Reading the interface of a minibinder against a Niallia diguanylate cyclase domain-containing protein

The target, a diguanylate cyclase domain-containing protein from Niallia (possibly just one domain of it): MIKRQALYDTLTELPNRRYLYKTMSELIEFQNESHSFALLFIDIDDFKQINDSLGHKYGDRALKLLAARMKGSIRETDFLCRLGGDEFILIIKDMNTEHELENYAKRLLAIFNHPLRMDNKLYSISCSIGISIYPYHGRDIETLMQNADKIMYQMKKSGKNGYQITKQ

The starting binder, 73 residues long: DEEERRRNRARLAELRAELAEFLARAEARGGDDFTVAIIRGDIELIDHLDEEDWEYNIVFVEEWIRQLRAAEQ

A model of the two together, with the target as the first chain:
């Protein structure tokens, strides 16, 4: 039995980086080229500015609340984790078309754009999402992560609050 | 005080239950639309609120439920 603290982020109670790698290793070992999964690299827009203007306590509160919203909104078969800081990974299994994946990403963006209440104020927080798909955008964990991270960064440069899928 | 905390906890439980009723109706209509995802997210968010955020989020969720009711009718 694996202890909860070894596989879970203490702030958000989501799976941590170690749990992500374990999950992806298992998926790659038991998948063939006819089965795919999507990796969504999620980064909160302007999170440094949230910490700088409101303080780290409010940044931590925002992370906890956004993590809870994401957890509640995803399917039971999906895997959500926090890498650290303002970065999250969502693994979507059994995605049949790119259109279905794009609709999923749009729903996730809507969850972030839904106002967040902290104390007596409402906050509008957005994220940027980079997407890579096994096996088309990589056949190992590091390649999939690097490609999703790269395209997520390009999304941030092109306007934030959006998603992009890795190009071949 | 402790009595106020007890009232707020009870009120959040009521609001959570009301959101769950909206979720069930929305899912019966076809499942995973944007509204369903947001309602599911906010049910989970209520379960993770710190006590200092209870009072303000009660007001927020009450207003959102009013909006959901209006849209249903």
């Amino acid at each position: 039995m694996i202890k909860r603290q070894a596989l879970y982020d203490t702030l958000t109670e989501l799976p941590n980086r170690r749990y992500l790698y374990k999950t992806m290793s298992e998926l790659i070992e038991f998948q063939n080229e006819s089965h795919s999964f999507a990796l969504l690299f999620i980064d909160i827009d302007d999170f440094k500015q949230i910490n700088d203007s409101l303080g780290h306590k409010y940044g931590d509160r925002a992370l906890k609340l956004l993590a809870a919203r994401m957890k509640g909104s995803i399917r039971e078969t999906d895997f959500l984790c926090r890498l650290g800081g303002d970065e999250f990974i969502l693994i979507i299994k059994d995605m049949n078309t790119e259109h279905e994946l794009e609709n999923y990403a749009k729903r996730l963006l809507a969850i972030f754009n839904h106002p967040l209440r902290m104390d007596n104020k409402l906050y509008s927080i957005s994220c940027s999402i980079g997407i890579s798909i096994y096996p088309y955008h990589g056949r190992d964990i590091e390649t999939l992560m690097q490609n999703a991270d790269k395209i997520m960064y390009q999304m941030k440069k092109s306007g934030k609050n959006g998603y992009q899928i890795t190009k071949q | 005080d402790e009595e106020e905390r007890r009232r707020n906890r009870a009120r959040l439980a009521e609001l959570r239950a009301e959101l769950a009723e909206f979720l069930a109706r929305a899912e019966a209509r076809g499942g995973d639309d944007f509204t369903v995802a947001i309602i599911r997210g906010d049910i989970e968010l209520i379960d993770h609120l710190d006590e200092e955020d209870w009072e303000y989020n009660i007001v927020f969720v009450e207003e959102w439920i009013r909006q959901l009711r209006a849209a249903e009718q």

The site combines a helical surface of the target, including Arg61, Leu65, Arg69, Gly72 and Arg107, with a stretch of loop and strand from His114 to Leu122. The binder faces it with its second and third helices. All contacts and outcomes here are computed from predicted structures and their interfaces, and none is measured. Each mutant is made from the best design so far and compared with it.

Mutant 1 combines Gly41Ala in helix 2 with Trp64Tyr in helix 3. Gly41 only grazes the target's Ala68, Arg69, Gly72 and Ser73, while Trp64 rests against its His114. How is this mutant predicted to fare against the starting design?

Result: It fares far worse, with no reliable placement on the target, and is dropped. The added methyl may crowd a close approach between helices, or the smaller ring may cover the histidine poorly. The two effects cannot be separated.

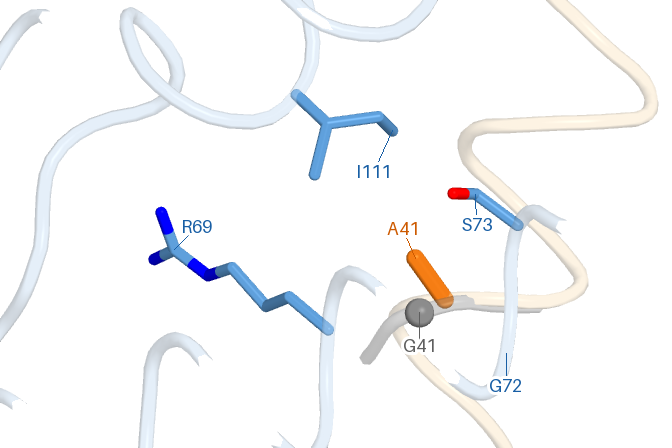
Gly41Ala beside target Arg69, Gly72, Ser73 and Ile111, with the old side chain gray, the new one orange and target residues blue. The close-ups each come from a single predicted structure, whose polar contacts are dashed; the description keeps to bonds found in a majority of the models.

Mutant 2 is Val36Ile, at a helix 2 position that makes no lasting contact with the target. Does it favour predicted binding or disfavour it?

Result: It favours it, and Ile36 is carried forward. Isoleucine makes no lasting contact either, so the contacts do not explain the gain.

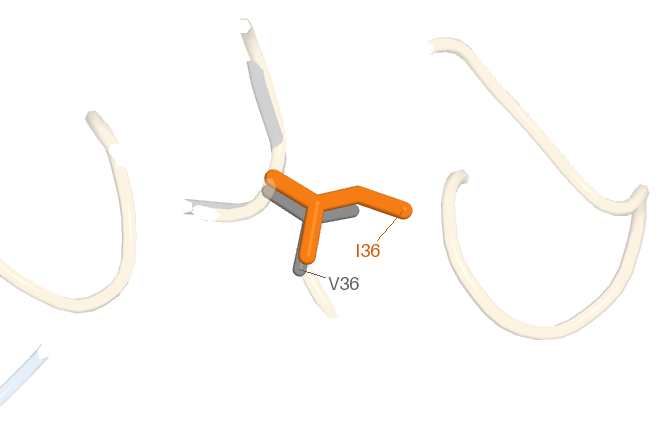
Val36Ile, with no target residue near enough to be drawn.

Mutant 3 is Asn57Tyr, in helix 3. Asn57 lies against target Arg117 and hydrogen-bonds to its backbone. After this mutation, how well is the design expected to bind?

Result: Probably far less well than before, so Asn57 stays. No dependable complex emerges. A bulky ring is likely a poor fit where a short amide reaches the target's backbone.

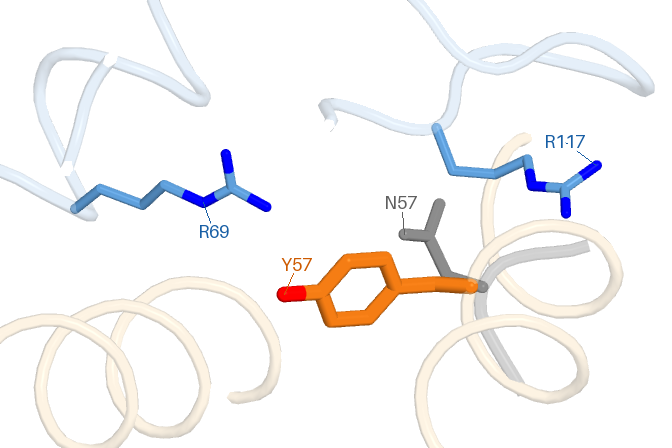
Asn57Tyr, laid onto the earlier design's pose, with target Arg69 and Arg117.

Mutant 4 pairs Glu44Asp with Leu45Tyr, both in helix 2. Glu44 touches target Ala68 and Gly72, and Leu45 nestles against target Leu65 and Arg69. Does the pair disrupt the modelled association?

Result: Yes, severely. The binder's placement becomes uncertain, and neither mutation is kept. Tyrosine may be too large for the leucine's space, and aspartate is shorter and less suited to a helix than glutamate, so either could contribute.

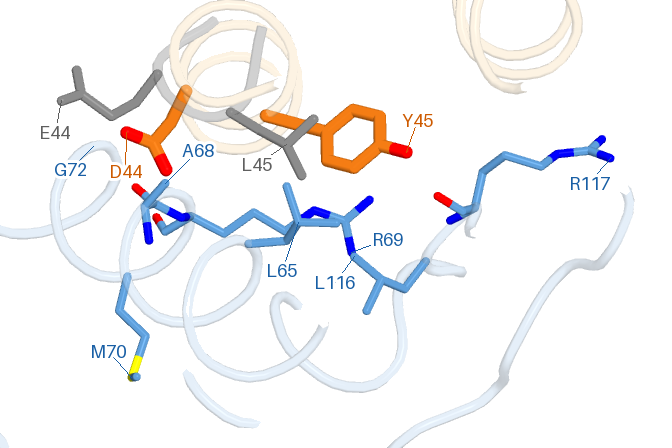
Glu44Asp and Leu45Tyr, laid onto the earlier design's pose, with target residues including Leu65, Ala68, Arg69 and Gly72.

Mutant 5 is Asp53Lys, in helix 3. Asp53 forms a salt bridge with target Arg61 but also sits near the like-charged target Asp119. Is the mutant predicted to be a stronger binder?

Result: No, a far weaker one, with no settled position on the target, so Asp53 stays. Putting a positive charge beside the arginine probably costs more than relieving the repulsion between the acids could repay.

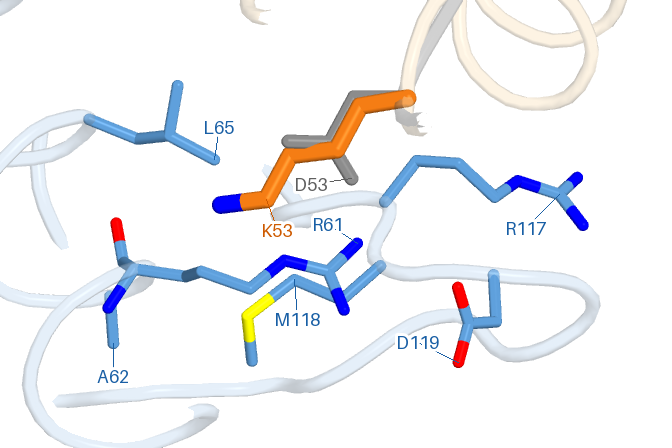
Asp53Lys, laid onto the earlier design's pose, with target residues including Arg61, Leu65 and Asp119.

Mutant 6 combines Asp42Ser with Trp64Phe. Asp42, in helix 2, makes a salt bridge with target Arg69 and a hydrogen bond to target His114, the residue that Trp64 also touches. True or false: this mutant is predicted to bind less tightly than the best design so far.

Result: True, far less tightly. It yields no trustworthy complex and is set aside. Serine cannot form the salt bridge and phenylalanine offers less surface than tryptophan, though the loss cannot be assigned to either alone.

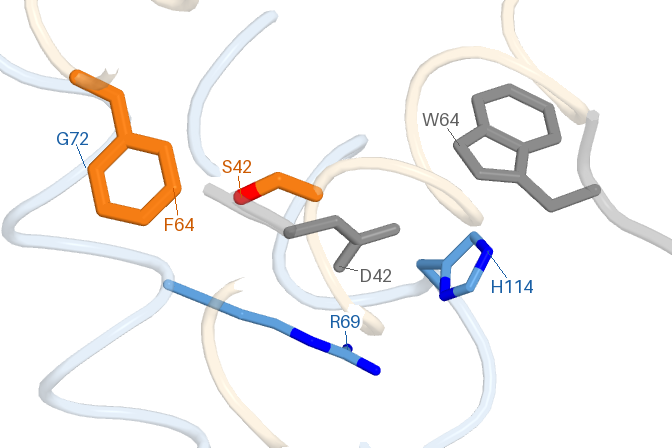
Asp42Ser and Trp64Phe with target Arg69, Gly72 and His114.

Mutant 7 combines Asp42Pro with Glu52Lys. Asp42 links target Arg69 and His114, while Glu52, in helix 3, forms salt bridges with target Lys57 and Arg61. How does the mutant fare in the prediction, compared with the best design so far?

Result: It fares far worse, cannot be placed reliably, and is dropped. Proline removes the charge and may distort helix 2, while lysine brings a positive charge toward positive partners. Either might be enough.

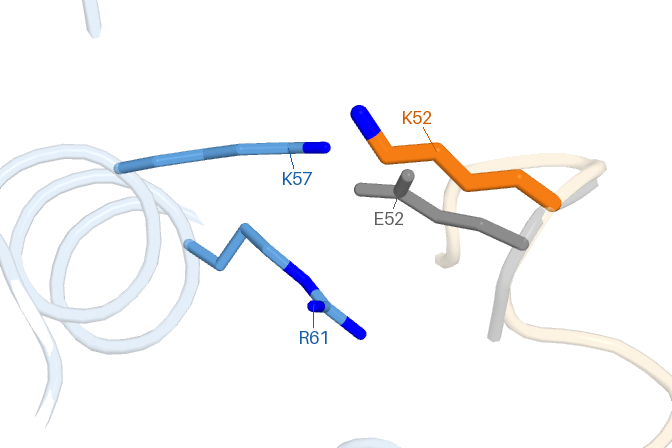
Glu52Lys, laid onto the earlier design's pose, with target Lys57 and Arg61.

Mutant 8 pairs Asp42Ile with Leu45Val. Both original residues meet target Arg69, with Asp42 also bonding to target His114 and Leu45 touching target Leu65. Does the pair favour computed binding or disfavour it?

Result: It strongly disfavours it, leaving no clear binding arrangement, and neither mutation is kept. Isoleucine cannot replace the acid's polar bonds, and valine may fall short of the surface that leucine reaches. Their separate shares are unknown.

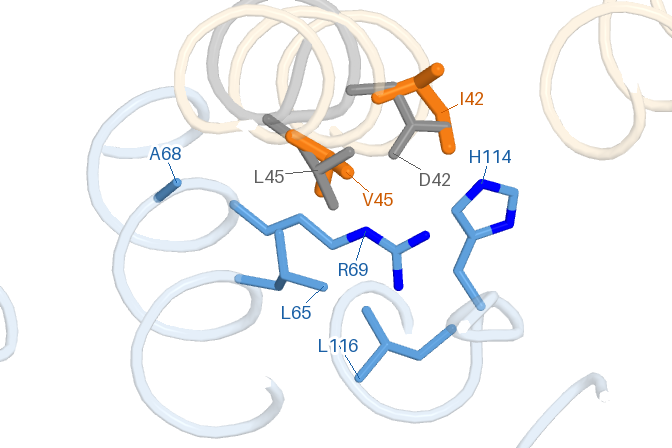
Asp42Ile and Leu45Val, laid onto the earlier design's pose, with target residues including Leu65, Arg69 and His114.

Mutant 9 is Gly41Tyr alone. The glycine lightly brushes the target helix around Arg69, Gly72 and Ser73. After this mutation, how well is the design expected to bind?

Result: Probably far less well, so Gly41 stays. The binder finds no convincing position. The helices seem to pass too closely to admit a ring, and such crowding would also fit the result for the alanine-containing mutant 1.

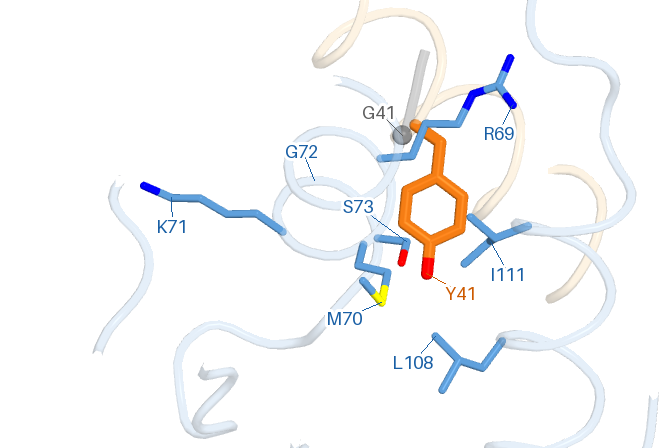
Gly41Tyr, laid onto the earlier design's pose, with target residues including Arg69, Gly72, Ser73 and Ile111.

Mutant 10 is Asp42Leu alone, at the position that bonds to target Arg69 and His114. Does it disrupt the predicted association?

Result: Yes, badly, and Asp42 stays. No well-defined complex forms in the model. Leucine is branched much like aspartate but can make neither a salt bridge nor a side-chain hydrogen bond. A need for those bonds would fit the serine, proline and isoleucine mutants too.

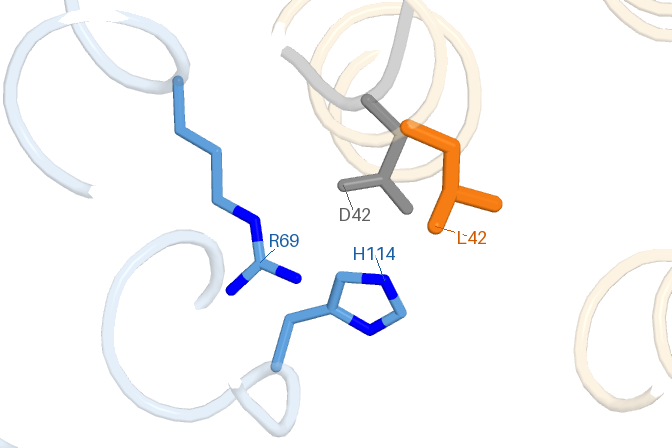
Asp42Leu, laid onto the earlier design's pose, with target Arg69 and His114.

Mutant 11 is Phe34Asn, in helix 2. The phenylalanine lies across target Lys106, Arg107 and Ala110. Is the mutant predicted to be a stronger binder?

Result: Yes, stronger, and Asn34 joins Ile36 in the best design so far. Asn34 still touches target Arg107 and Ala110 but leaves Lys106. The binder's Asp33 and Ala37 now reach target Arg107 and its Ile38 reaches target Ala110, while its Phe60 loses touch with target His114. The gain may come from helix 2 settling differently against the target.

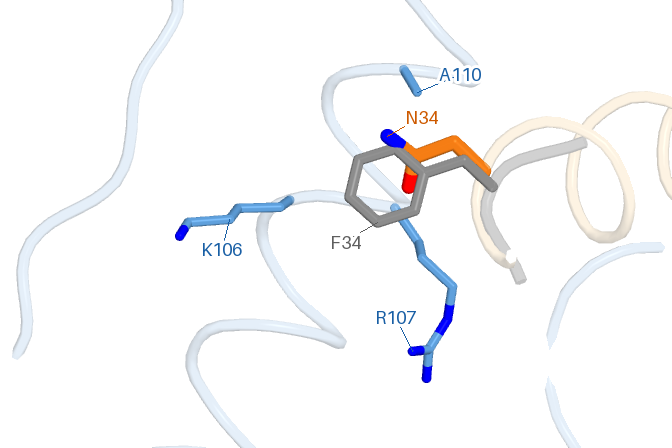
Phe34Asn with target Lys106, Arg107 and Ala110.

Mutant 12 is Tyr56Asn, in helix 3. Tyr56 leans on target Arg117, Asp119 and Asn120. True or false: the mutant is predicted to bind less tightly than the best design so far.

Result: True, by a wide margin, and the mutation is dropped. With the binder's position uncertain, new contacts cannot be read. The small, neutral amide presumably gives up the ring's packing without supplying enough in return.

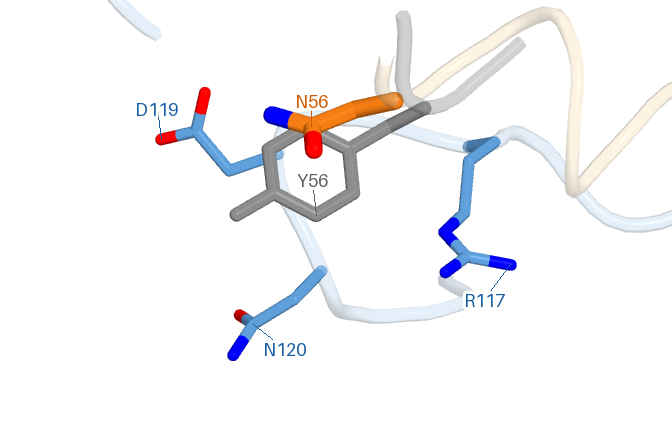
Tyr56Asn, laid onto the earlier design's pose, with target Arg117, Asp119 and Asn120.

Mutant 13 combines Asp33Glu with Glu44Asn, both in helix 2. Asp33 touches target Arg107. In the best design so far, Glu44 lies against target Ala68, Lys71 and Gly72 and forms a salt bridge with that lysine. How is this mutant predicted to fare?

Result: It fares better, and both mutations are carried forward. Glu33 makes a salt bridge with target Arg107. Asn44 gives up the lysine, stays against target Gly72 and hydrogen-bonds to the backbone of target Ala68. Either new bond could help, and this mutant alone cannot say which.

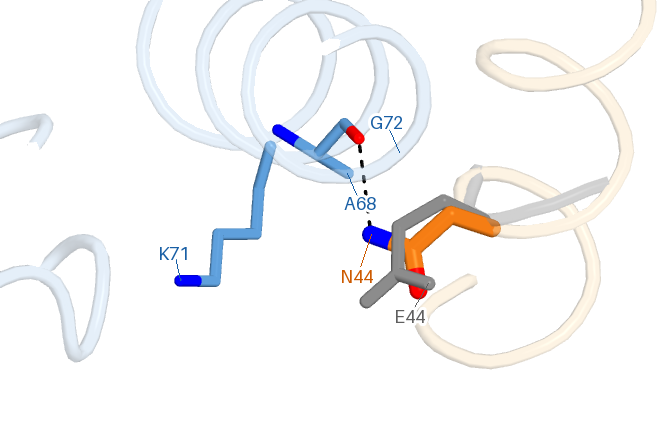
Glu44Asn with target Ala68, Lys71 and Gly72.

Mutant 14 is Tyr56Asp. The tyrosine still rests on target Arg117, Asp119 and Asn120. Does this mutation favour predicted binding or disfavour it?

Result: It favours it, and Asp56 is kept. Asp56 touches target Arg117 and Met118, forms a salt bridge with that arginine, and hydrogen-bonds to the backbone of target Asp119 and Asn120. The binder's Val59 now meets target Arg117, while its Asn57 loses its hold on that residue and its Ala37 leaves target Ile111. Since the similarly sized asparagine does so poorly here, charge probably makes the difference, although the two mutants also differ at positions 33 and 44.

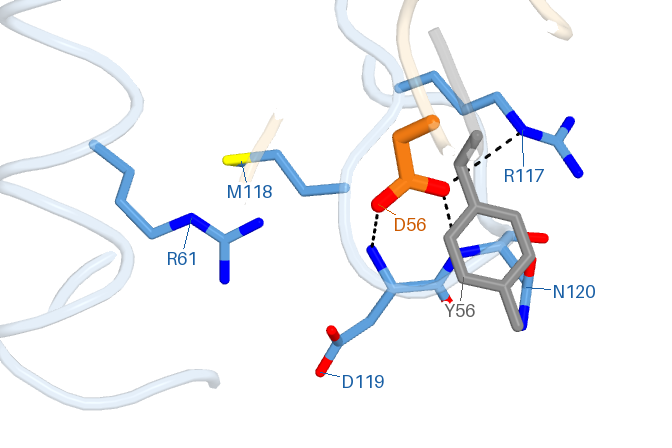
Tyr56Asp with target Arg61, Arg117, Met118, Asp119 and Asn120.

Mutant 15 is Asn34Tyr. Asn34 sits against target Arg107 and Ala110. After this mutation, how well is the design expected to bind?

Result: Probably about as well as before, so Asn34 stays. Tyr34 keeps target Arg107 and trades target Ala110 for Lys106, apparently an even exchange. A ring is therefore tolerated here, and the earlier gain from replacing phenylalanine is unlikely to be a matter of size alone. The polar group that asparagine and tyrosine each carry may suit these charged neighbours.

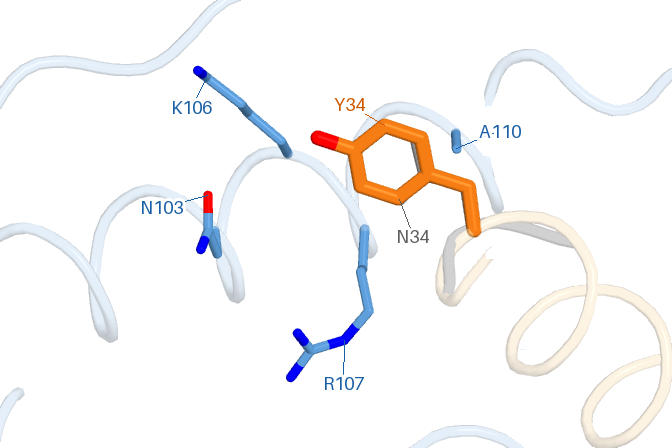
Asn34Tyr with target Asn103, Lys106, Arg107 and Ala110.

Mutant 16 is Glu33Asp, at the position that forms a salt bridge with target Arg107. Does it disrupt the modelled association?

Result: No, association is essentially unaffected, and Glu33 stays. The shorter Asp33 only skims the arginine, so the salt bridge seems to add little. This points to Glu44Asn as the likelier source of the gain in mutant 13, though the comparison now includes Asp56.

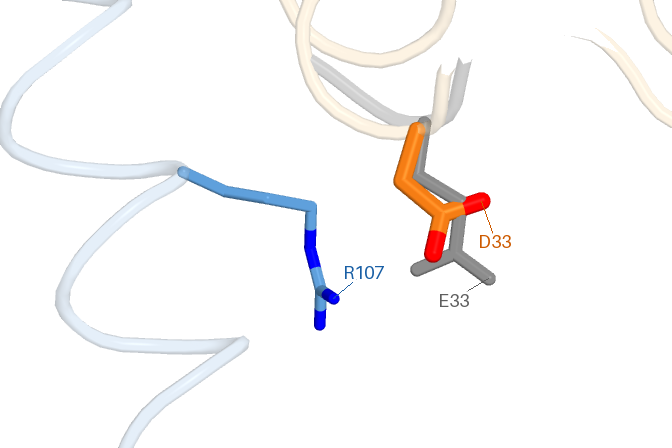
Glu33Asp with target Arg107.

The best design overall is mutant 14, which carries Asp33Glu, Phe34Asn, Val36Ile, Glu44Asn and Tyr56Asp. It is predicted to bind far better than the start, and its interface is modelled with confidence.

Its sequence: DEEERRRNRARLAELRAELAEFLARAEARGGDENTIAIIRGDINLIDHLDEEDWEDNIVFVEEWIRQLRAAEQ

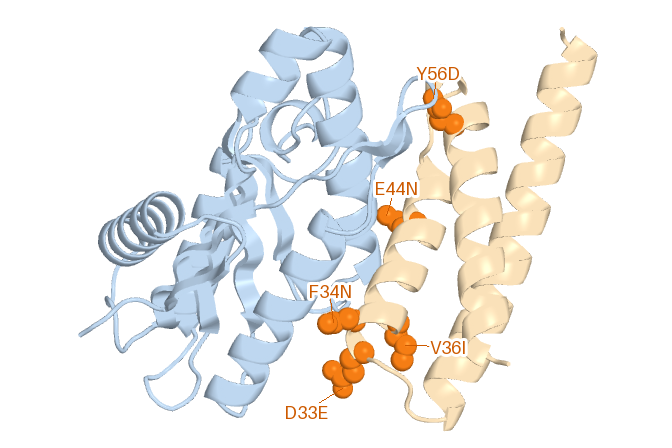
The whole final complex, with the target pale blue, the binder pale orange and the side chains that differ from the start as orange spheres.

Against this target, the predictions favour acids placed to meet the site's arginines. The clearest cases are binder Asp42 between target Arg69 and His114, Asp53 opposite target Arg61, and Asp56 against target Arg117 and the neighbouring loop backbone. They also favour glycine at binder position 41, where the helices appear to run close together.

Around these, the final model packs binder Ile38, Leu45, Val59, Phe60 and Trp64 against the target and pairs Asp50 with target Lys64, although none of these is tested alone. The predictions prefer isoleucine to valine at 36, for no visible interface reason, and probably favour asparagine at 44, where it bonds to the target's backbone. Position 33 accepts either acid, and position 34 accepts asparagine or tyrosine.

They argue against replacing the acid at 42, reversing the charge at 53, using asparagine at 56, or putting tyrosine at 41 or 57. The substitutions at 45, 52 and 64 also call for caution, but their poor predictions all come from mutants with a second change.